The surface this binder covers belongs to a toxin from Flavobacteriaceae, or possibly one domain of it. Strands supply aromatic and aliphatic side chains, neighbouring loops add more nonpolar surface, and positively charged arginines and lysines are scattered among them.

The target sequence: MTYTLSLLARNDLSNIWEFTLEHWSSDQADKYIREIIEAIEKLCDNPQSGVDYSMVREGYGGIKVKSHMVFYRNAEGNKILIIRCATPKNGCQKQVGQITKFK

The starting design, a three-helix minibinder of 71 residues: NSLSEYLSKLLDEMEKKFEDVDASDPEEFDRIYEFIVKVLKKYSGNFSKEEVESVAEAMATIISDEQEQKQ

Predicted structure:
């Protein structure tokens, strides 16, 4: 199974990188982006590992990576479309110290 | 069951409510998200804060994605 990043998801990752750079370092920002991509790749290897949002809309799911949720749906051709990588509005500030602990 | 039916129906209502709002615009996305959070909090007897936020983000995301699919 393979994946594609939507334009919105690419913008989300860029924003996450910039935020992490601004508050910590480029090494931390690169590491966090790498962790998100690795989580997506693991989802592709084990599609059943995601959080099931079919109760909201069939075919949609999510994976949690630290303080972010990666939203995706099933797409044609055994592909997963990554729609967004969203930051919880209130949770981001509370998890700042936890990000630095994952060096 | 009744939770899944409520959430699916709420999403249908939100899709219609925001059908003329560009959900891919960051400011509009935040507005949709915040509105759904307020609605879910009224029924939050069974929802943690984390659950409300993640379901609201999922709904806003689905609205955005379905608008793109209908282009």
């Amino acid at each position: 199974m393979t994946y594609t990043l939507s334009l919105l998801a690419r913008n989300d990752l860029s924003n996450i990188w910039e935020f992490t750079l601004e508050h910590w370092s480029s090494d931390q920002a690169d590491k966090y982006i790498r962790e998100i991509i690795e989580a997506i790749e693991k989802l592709c290897d084990n599609p059943q590992s995601g959080v099931d949002y079919s109760m909201v809309r069939e075919g949609y799911g999510g994976i949690k990576v630290k303080s972010h949720m990666v939203f995706y749906r099933n797409a044609e051709g055994n592909k997963i479309l990554i729609i967004r990588c969203a930051t919880p509005k209130n949770g981001c500030q509370k998890q700042v110290g936890q990000i630095t602990k994952f060096k | 069951n009744s939770l899944s039916e409520y959430l699916s129906k709420l999403l249908d209502e939100m899709e219609k409510k925001f059908e003329d709002v560009d959900a891919s615009d960051p400011e509009e996305f935040d507005r949709i998200y915040e509105f759904i959070v307020k609605v879910l909090k009224k029924y939050s007897g069974n929802f943690s804060k984390e659950e409300v936020e993640s379901v609201a983000e999922a709904m806003a995301t689905i609205i955005s994605d379905e608008q793109e699919q209908k282009q």

Every structure and outcome here is computed, and none has been checked by experiment. A script chooses the swaps, always in the binder, and each candidate is compared with the parent, meaning the best design so far.

## Candidate 1

Problem: What happens with S4Y in helix 1 and D65R in helix 3?

Solution: Predicted affinity falls sharply. In the parent, binder Ser4 hydrogen bonds to the backbone of target Met55, while binder Asp65 forms a salt bridge with target Arg73 and a hydrogen bond with target Tyr60. The candidate cannot be placed reliably, so its contacts are unknown. Repulsion between two arginines is a plausible cause, but the swaps are not tested separately.

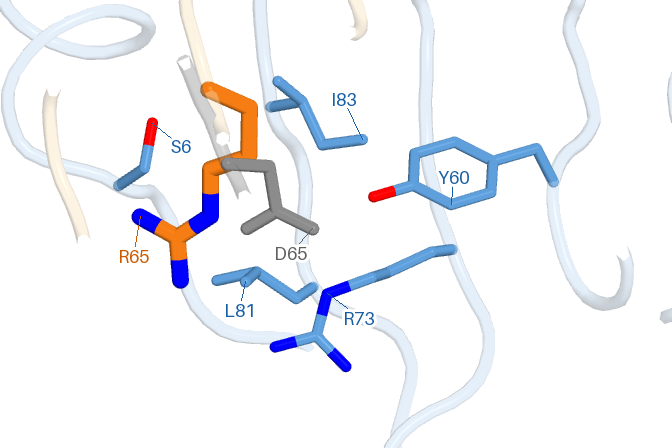
D65R is shown with the old side chain in gray, the new one in orange, and target residues including Tyr60, Arg73 and Ile83 in blue. The close-ups each come from a single predicted structure, whose polar contacts are dashed; only those that persist from model to model count as bonds in the text.

## Candidate 2

Problem: How do two aromatic swaps fare, S8F in helix 1 and S24Y in the following loop?

Solution: The modelled interface deteriorates, and the parent stays. Binder Phe8 rests against target Met55 and Val56, which serine only grazes, and binder Tyr24 keeps the contact with target Leu8. However, binder Ser4 and Leu7 lose their packing against that same Met55 and Val56, so the added bulk may displace existing contacts.

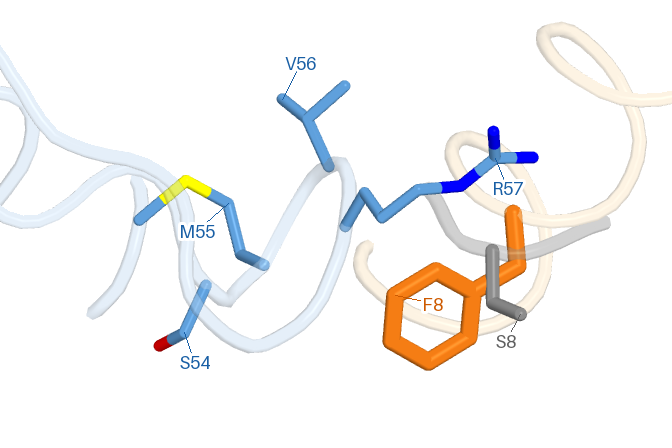
S8F is shown beside target Met55, Val56 and Arg57.

## Candidate 3

Problem: What does removing one methyl group from helix 3, with A58G, do?

Solution: Computed binding goes down, so alanine stays. Binder Ala58 sits against target Tyr53, which glycine hardly reaches. Binder Leu7 also leaves target Val56, and new contacts with target Ile99 do not make up the difference. Lost packing and glycine's tendency to loosen helices may both contribute.

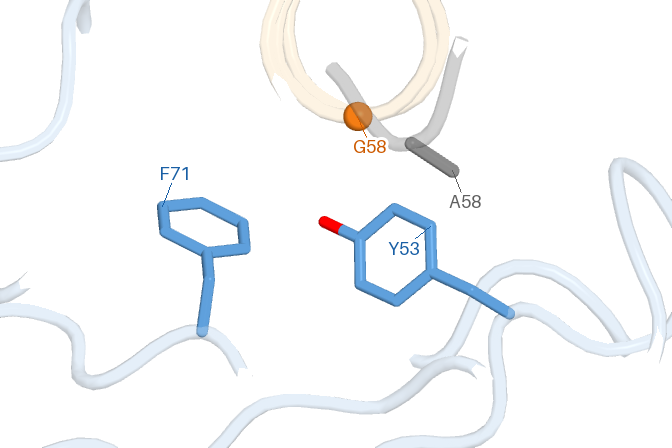
A58G is shown with target Tyr53 and Phe71.

## Candidate 4

Problem: What follows from L11M in helix 1 and S54L in helix 3?

Solution: Predicted affinity holds about level, and neither swap is kept. Binder Leu11 touches target Val56 and Arg57, whereas methionine retains only the valine. Binder Leu54 lacks serine's hydroxyl and loses the hydrogen bond to target Tyr53. Binder Ser4 and Leu7 lose contacts too, and the structure does not explain why all this costs so little.

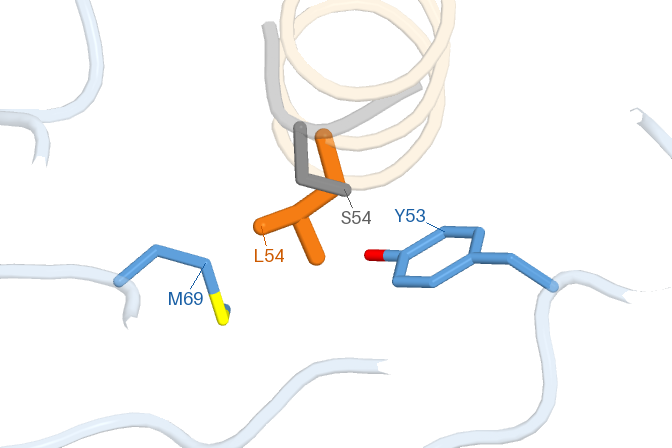
S54L is shown near target Tyr53 and Met69.

## Candidate 5

Problem: How does the design respond to F29Y and Y33I, both in helix 2?

Solution: Predicted affinity rises, and this candidate becomes the parent. Binder Phe29 only brushes target Arg84, but tyrosine settles against both Arg84 and Ala86. Binder Ile33 gives up the old tyrosine's contact with target Lys89, against which binder Asp30 now packs. A ring with a polar tip may suit the partly charged surface around the arginine, although the gain belongs to the pair of swaps.

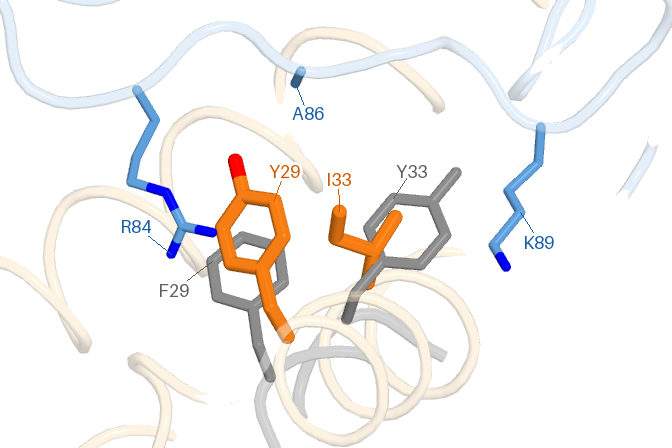
F29Y and Y33I are shown with target Arg84, Ala86 and Lys89.

## Candidate 6

Problem: What does A23R do in the loop between helices 1 and 2?

Solution: The modelled interface deteriorates badly, and the swap is dropped. The backbone of binder Ala23 hydrogen bonds to target Arg84, but with arginine in its place the two residues scarcely meet. A long, positive side chain probably makes it harder for this loop to approach another positive group.

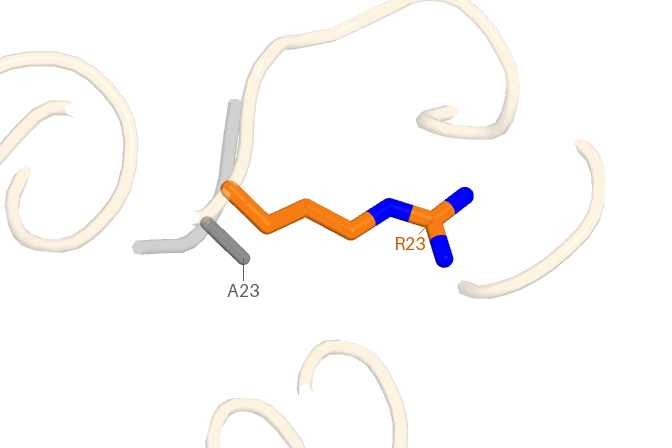
A23R is shown alone, with no target residue close enough to draw.

## Candidate 7

Problem: What is the effect of D12H in helix 1 with E66D in helix 3?

Solution: Computed binding is essentially unchanged, so the parent stands. Binder Asp12 and Glu66 both form salt bridges with target Arg57. Histidine loses the first, while the shorter aspartate preserves the second. With binder Glu15 also available, that arginine seems to have an acidic partner to spare.

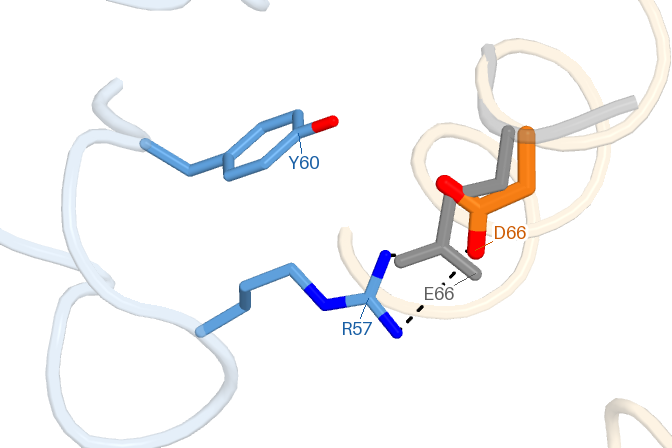
E66D is shown beside target Arg57 and Tyr60.

## Candidate 8

Problem: How do D30E in helix 2 and D65Q in helix 3 play out?

Solution: Predicted affinity decreases steeply, and both are discarded. Binder Glu30 keeps the salt bridge to target Lys89, though not the packing. Binder Gln65 still hydrogen bonds to target Tyr60 and touches Ile83, but this neutral amide loses the salt bridge to target Arg73. That missing charge is the likeliest cause, although the second swap and a lost contact between binder Ser24 and target Leu8 cloud the picture.

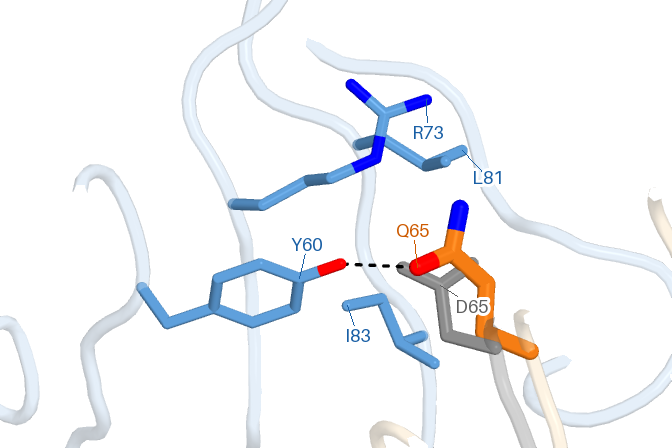
D65Q is shown with target Tyr60, Arg73 and Ile83.

## Candidate 9

Problem: What comes of E50Q and D65G, both in helix 3?

Solution: Computed binding goes down a long way, and the parent remains. Binder Glu50 has only a faint contact with target Lys64 to lose. Binder Gly65, however, gives up the bonds to target Tyr60 and Arg73, and contacts shift elsewhere, with binder Asp30 leaving target Lys89. Three different replacements of binder Asp65 now accompany large predicted losses, which implicates it even though each comes with another swap.

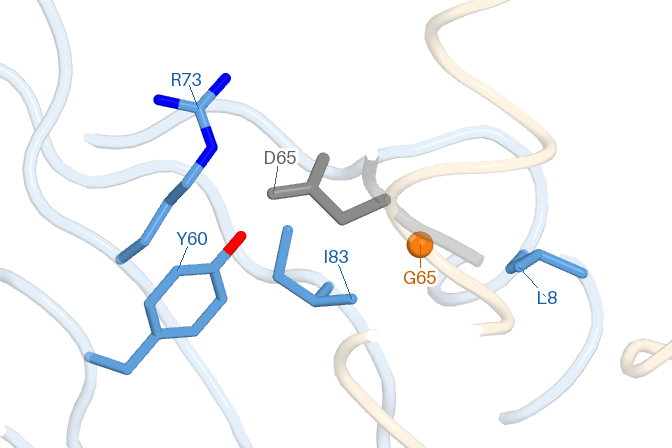
D65G is shown with target Leu8, Tyr60, Arg73 and Ile83.

## Candidate 10

Problem: What does V55I change in helix 3?

Solution: The modelled interface is much the same, and valine stays. Both side chains merely skim target Tyr53 and Val56, so one extra carbon apparently adds no useful packing.

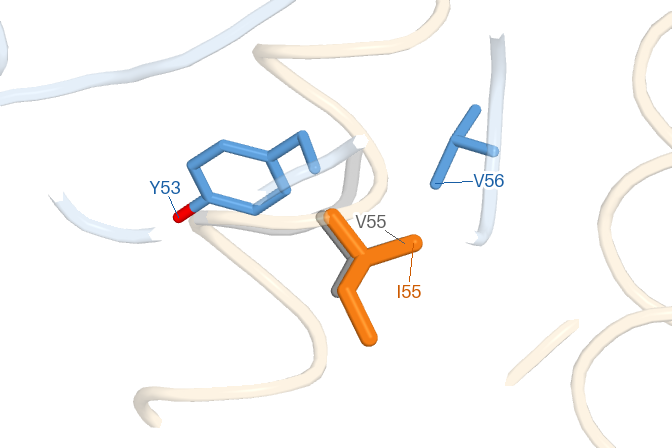
V55I is shown near target Tyr53 and Val56.

## Candidate 11

Problem: How does T61A, in the middle of helix 3, turn out?

Solution: Predicted affinity barely moves, and the parent is retained. Binder Thr61 lies against target Phe71, Ile83 and Arg84, and alanine keeps all but the isoleucine. Threonine's hydroxyl and branching therefore look dispensable. The salt bridge from binder Asp30 to target Lys89 also disappears at no evident cost.

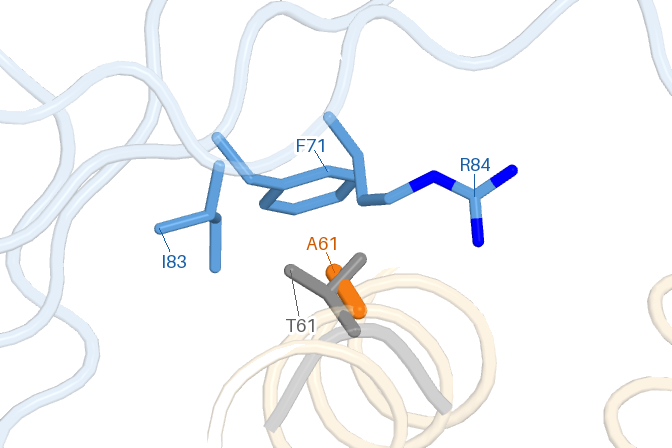
T61A is shown with target Phe71, Ile83 and Arg84.

## Candidate 12

Problem: What happens one position along, with I62T?

Solution: Predicted affinity falls heavily, so isoleucine stays. In the parent, binder Ile62 nestles among target Val56, Arg57 and Tyr60. The threonine variant yields no trustworthy placement from which to read contacts. Threonine is also branched, but it is smaller and polar, suggesting that this spot needs nonpolar bulk.

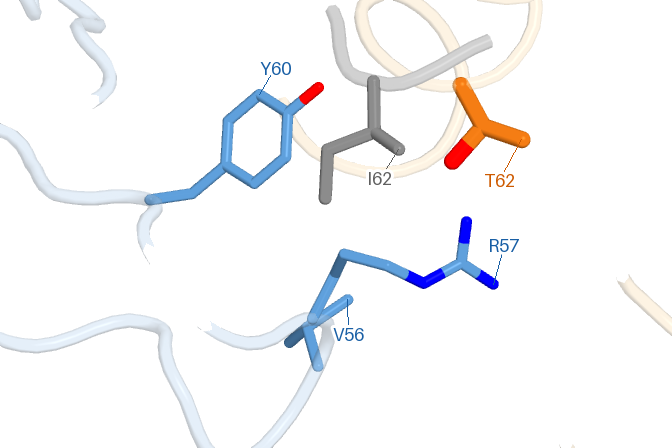
I62T is laid onto the parent's pose, beside target Val56, Arg57 and Tyr60.

## Candidate 13

Problem: What do S8W in helix 1 and A58V in helix 3 do together?

Solution: Computed binding stays roughly where it is, and neither is carried forward. Binder Trp8 covers target Met55 and Val56 and hydrogen bonds to the methionine's backbone. Binder Val58 keeps alanine's contacts with target Tyr53 and Phe71 and adds Val56. Meanwhile, binder Ile62 loses that valine and binder Asp30 stops packing against target Lys89, so gains and losses may cancel.

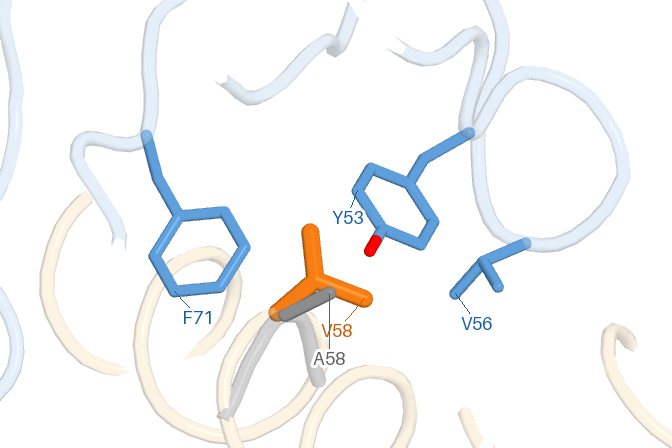
A58V is shown with target Tyr53, Val56 and Phe71.

## Candidate 14

Problem: How does I62K fare in helix 3?

Solution: The modelled interface deteriorates severely, and the swap is rejected. The packing of binder Ile62 against target Val56, Arg57 and Tyr60 gives way to a complex too uncertain to interpret. Lysine has length, but it would bring a positive charge next to the target's arginine. Together with the threonine result, this points to a need for a hydrophobic side chain.

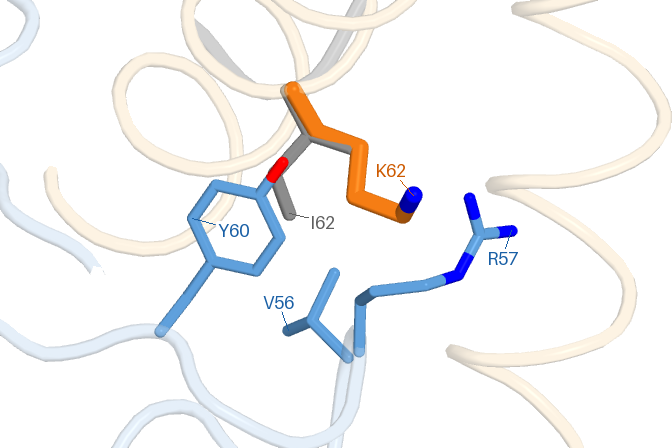
I62K is laid onto the parent's pose, with target Val56, Arg57 and Tyr60.

## Candidate 15

Problem: What results from S4I in helix 1 and M59H in helix 3?

Solution: There is a large decrease in predicted affinity, and the parent stays. Binder Ile4 has no hydroxyl to maintain serine's hydrogen bond to the backbone of target Met55. Binder His59 still touches target Val56, but is more polar and less flexible than methionine, and binder Leu11 slips off target Arg57. Candidate 4 loses the same hydrogen bond without obvious harm, so histidine is a reasonable suspect, though an unproven one.

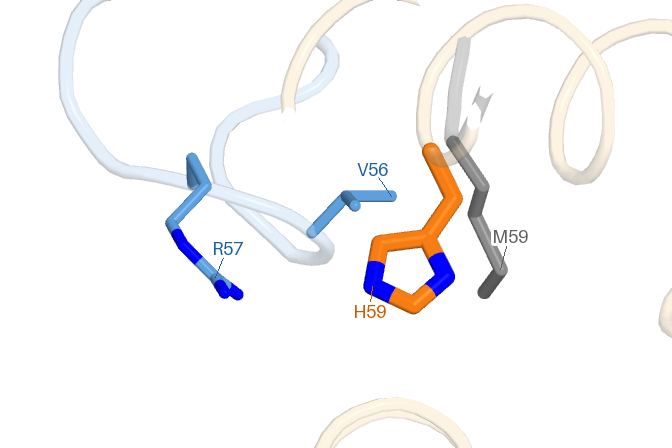
M59H is shown beside target Val56 and Arg57.

## Candidate 16

Problem: Where do D12W in helix 1 and T61M in helix 3 lead?

Solution: Computed binding shows no real change, and the parent carries on. Binder Trp12 drops the salt bridge to target Arg57, while binder Met61 keeps threonine's contacts and adds target Tyr60. Elsewhere, binder Ser24 and Asp30 lose touch with target Leu8 and Lys89, respectively. Binder position 61 appears to accept both smaller and larger side chains.

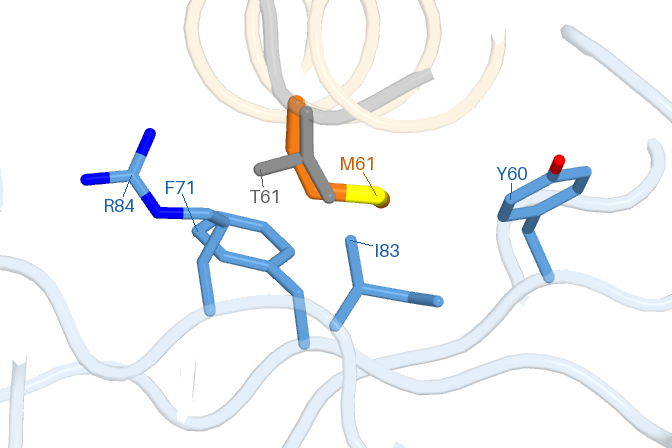
T61M is shown with target Tyr60, Phe71, Ile83 and Arg84.

## Candidate 17

Problem: What does E57M do in helix 3?

Solution: The modelled interface improves, making this the new parent. Binder Glu57 touches target Phe71 and Ala86, and methionine keeps both while extending to target Met69, Thr87 and Pro88. This largely nonpolar patch probably suits a flexible hydrophobic chain better than a carboxylate, which is costly to pull out of water. Binder Glu50 also gains a salt bridge to target Lys64, as binder Asp30 loses its own to target Lys89.

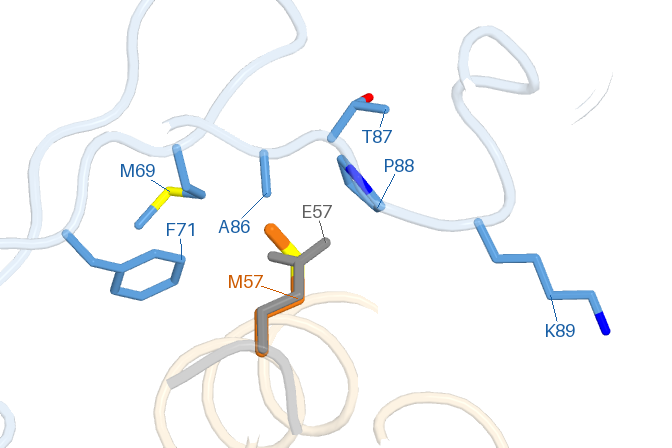
E57M is shown with target Met69, Phe71, Ala86, Thr87 and Pro88.

## Candidate 18

Problem: How does the design respond to E53D in helix 3?

Solution: Predicted affinity is about the same, and glutamate stays. Either acid rests against target Pro88, so the shorter chain preserves both charge and contact.

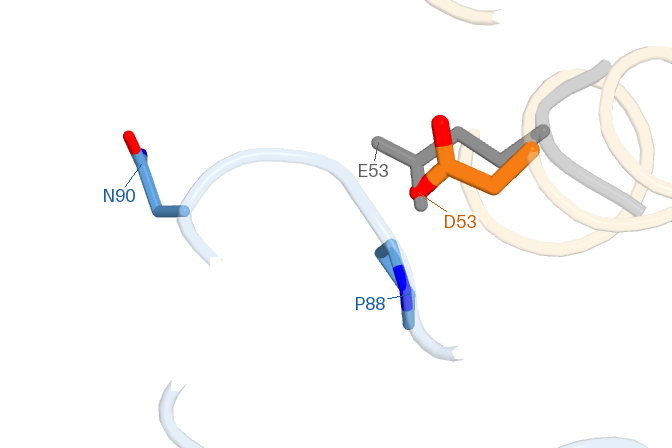
E53D is shown near target Pro88 and Asn90.

## Candidate 19

Problem: What is the effect of S64N in helix 3?

Solution: Computed binding remains about even, and serine stays. Binder Asn64 hydrogen bonds to target Arg84 just as serine does. Polar links from binder Ser4, Ala23 and Glu50 to the target disappear, and the contacts leave it unclear why this carries no penalty.

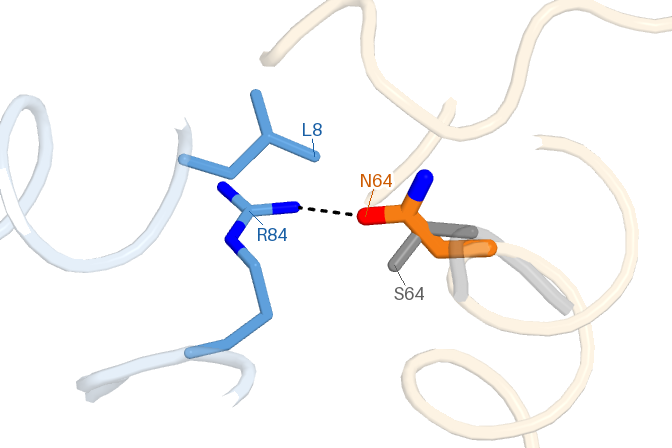
S64N is shown with target Leu8 and Arg84.

## What this target wants

The best design is candidate 17, which carries F29Y, Y33I and E57M and has a far higher predicted affinity than the start.

Its sequence: NSLSEYLSKLLDEMEKKFEDVDASDPEEYDRIIEFIVKVLKKYSGNFSKEEVESVAMAMATIISDEQEQKQ

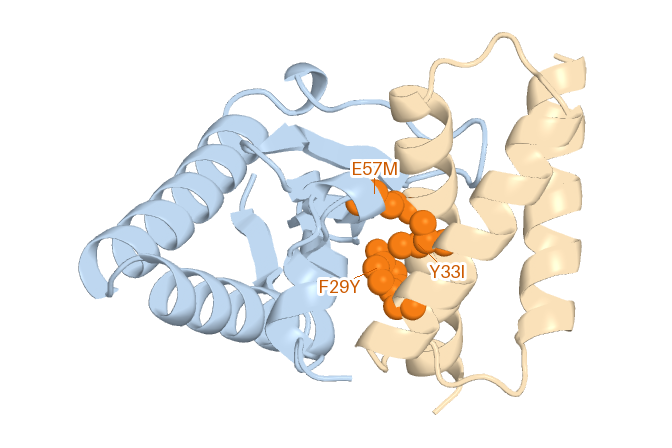
The whole final complex is shown with the target in pale blue, the binder in pale orange, and side chains that differ from the start as orange spheres.

The predictions favor a binder whose third helix presents a hydrophobic face. That means methionine at position 57 for the patch around target Met69 and Phe71, alanine or perhaps valine at 58 against target Tyr53, and isoleucine at 62 among target Val56, Arg57 and Tyr60. In helix 2, they favor binder Tyr29 and Ile33 as a pair.

Around that face, the models prefer partners for the target's arginines: aspartate at binder position 65 for Arg73, some acidic side chains for Arg57, and alanine at binder position 23, whose backbone meets Arg84. Binder positions 12, 53, 55, 61 and 64 tolerate the replacements tried.

The predictions argue against polar or charged residues at binder position 62, glycine at 58, arginine at 23 and, probably, any loss of the acid at 65. They also disfavor S4I with M59H, and S8F with S24Y. Extra bulk alone brings no dependable gain in computed binding, which seems to depend more on matching each side chain to the chemistry of the patch it faces.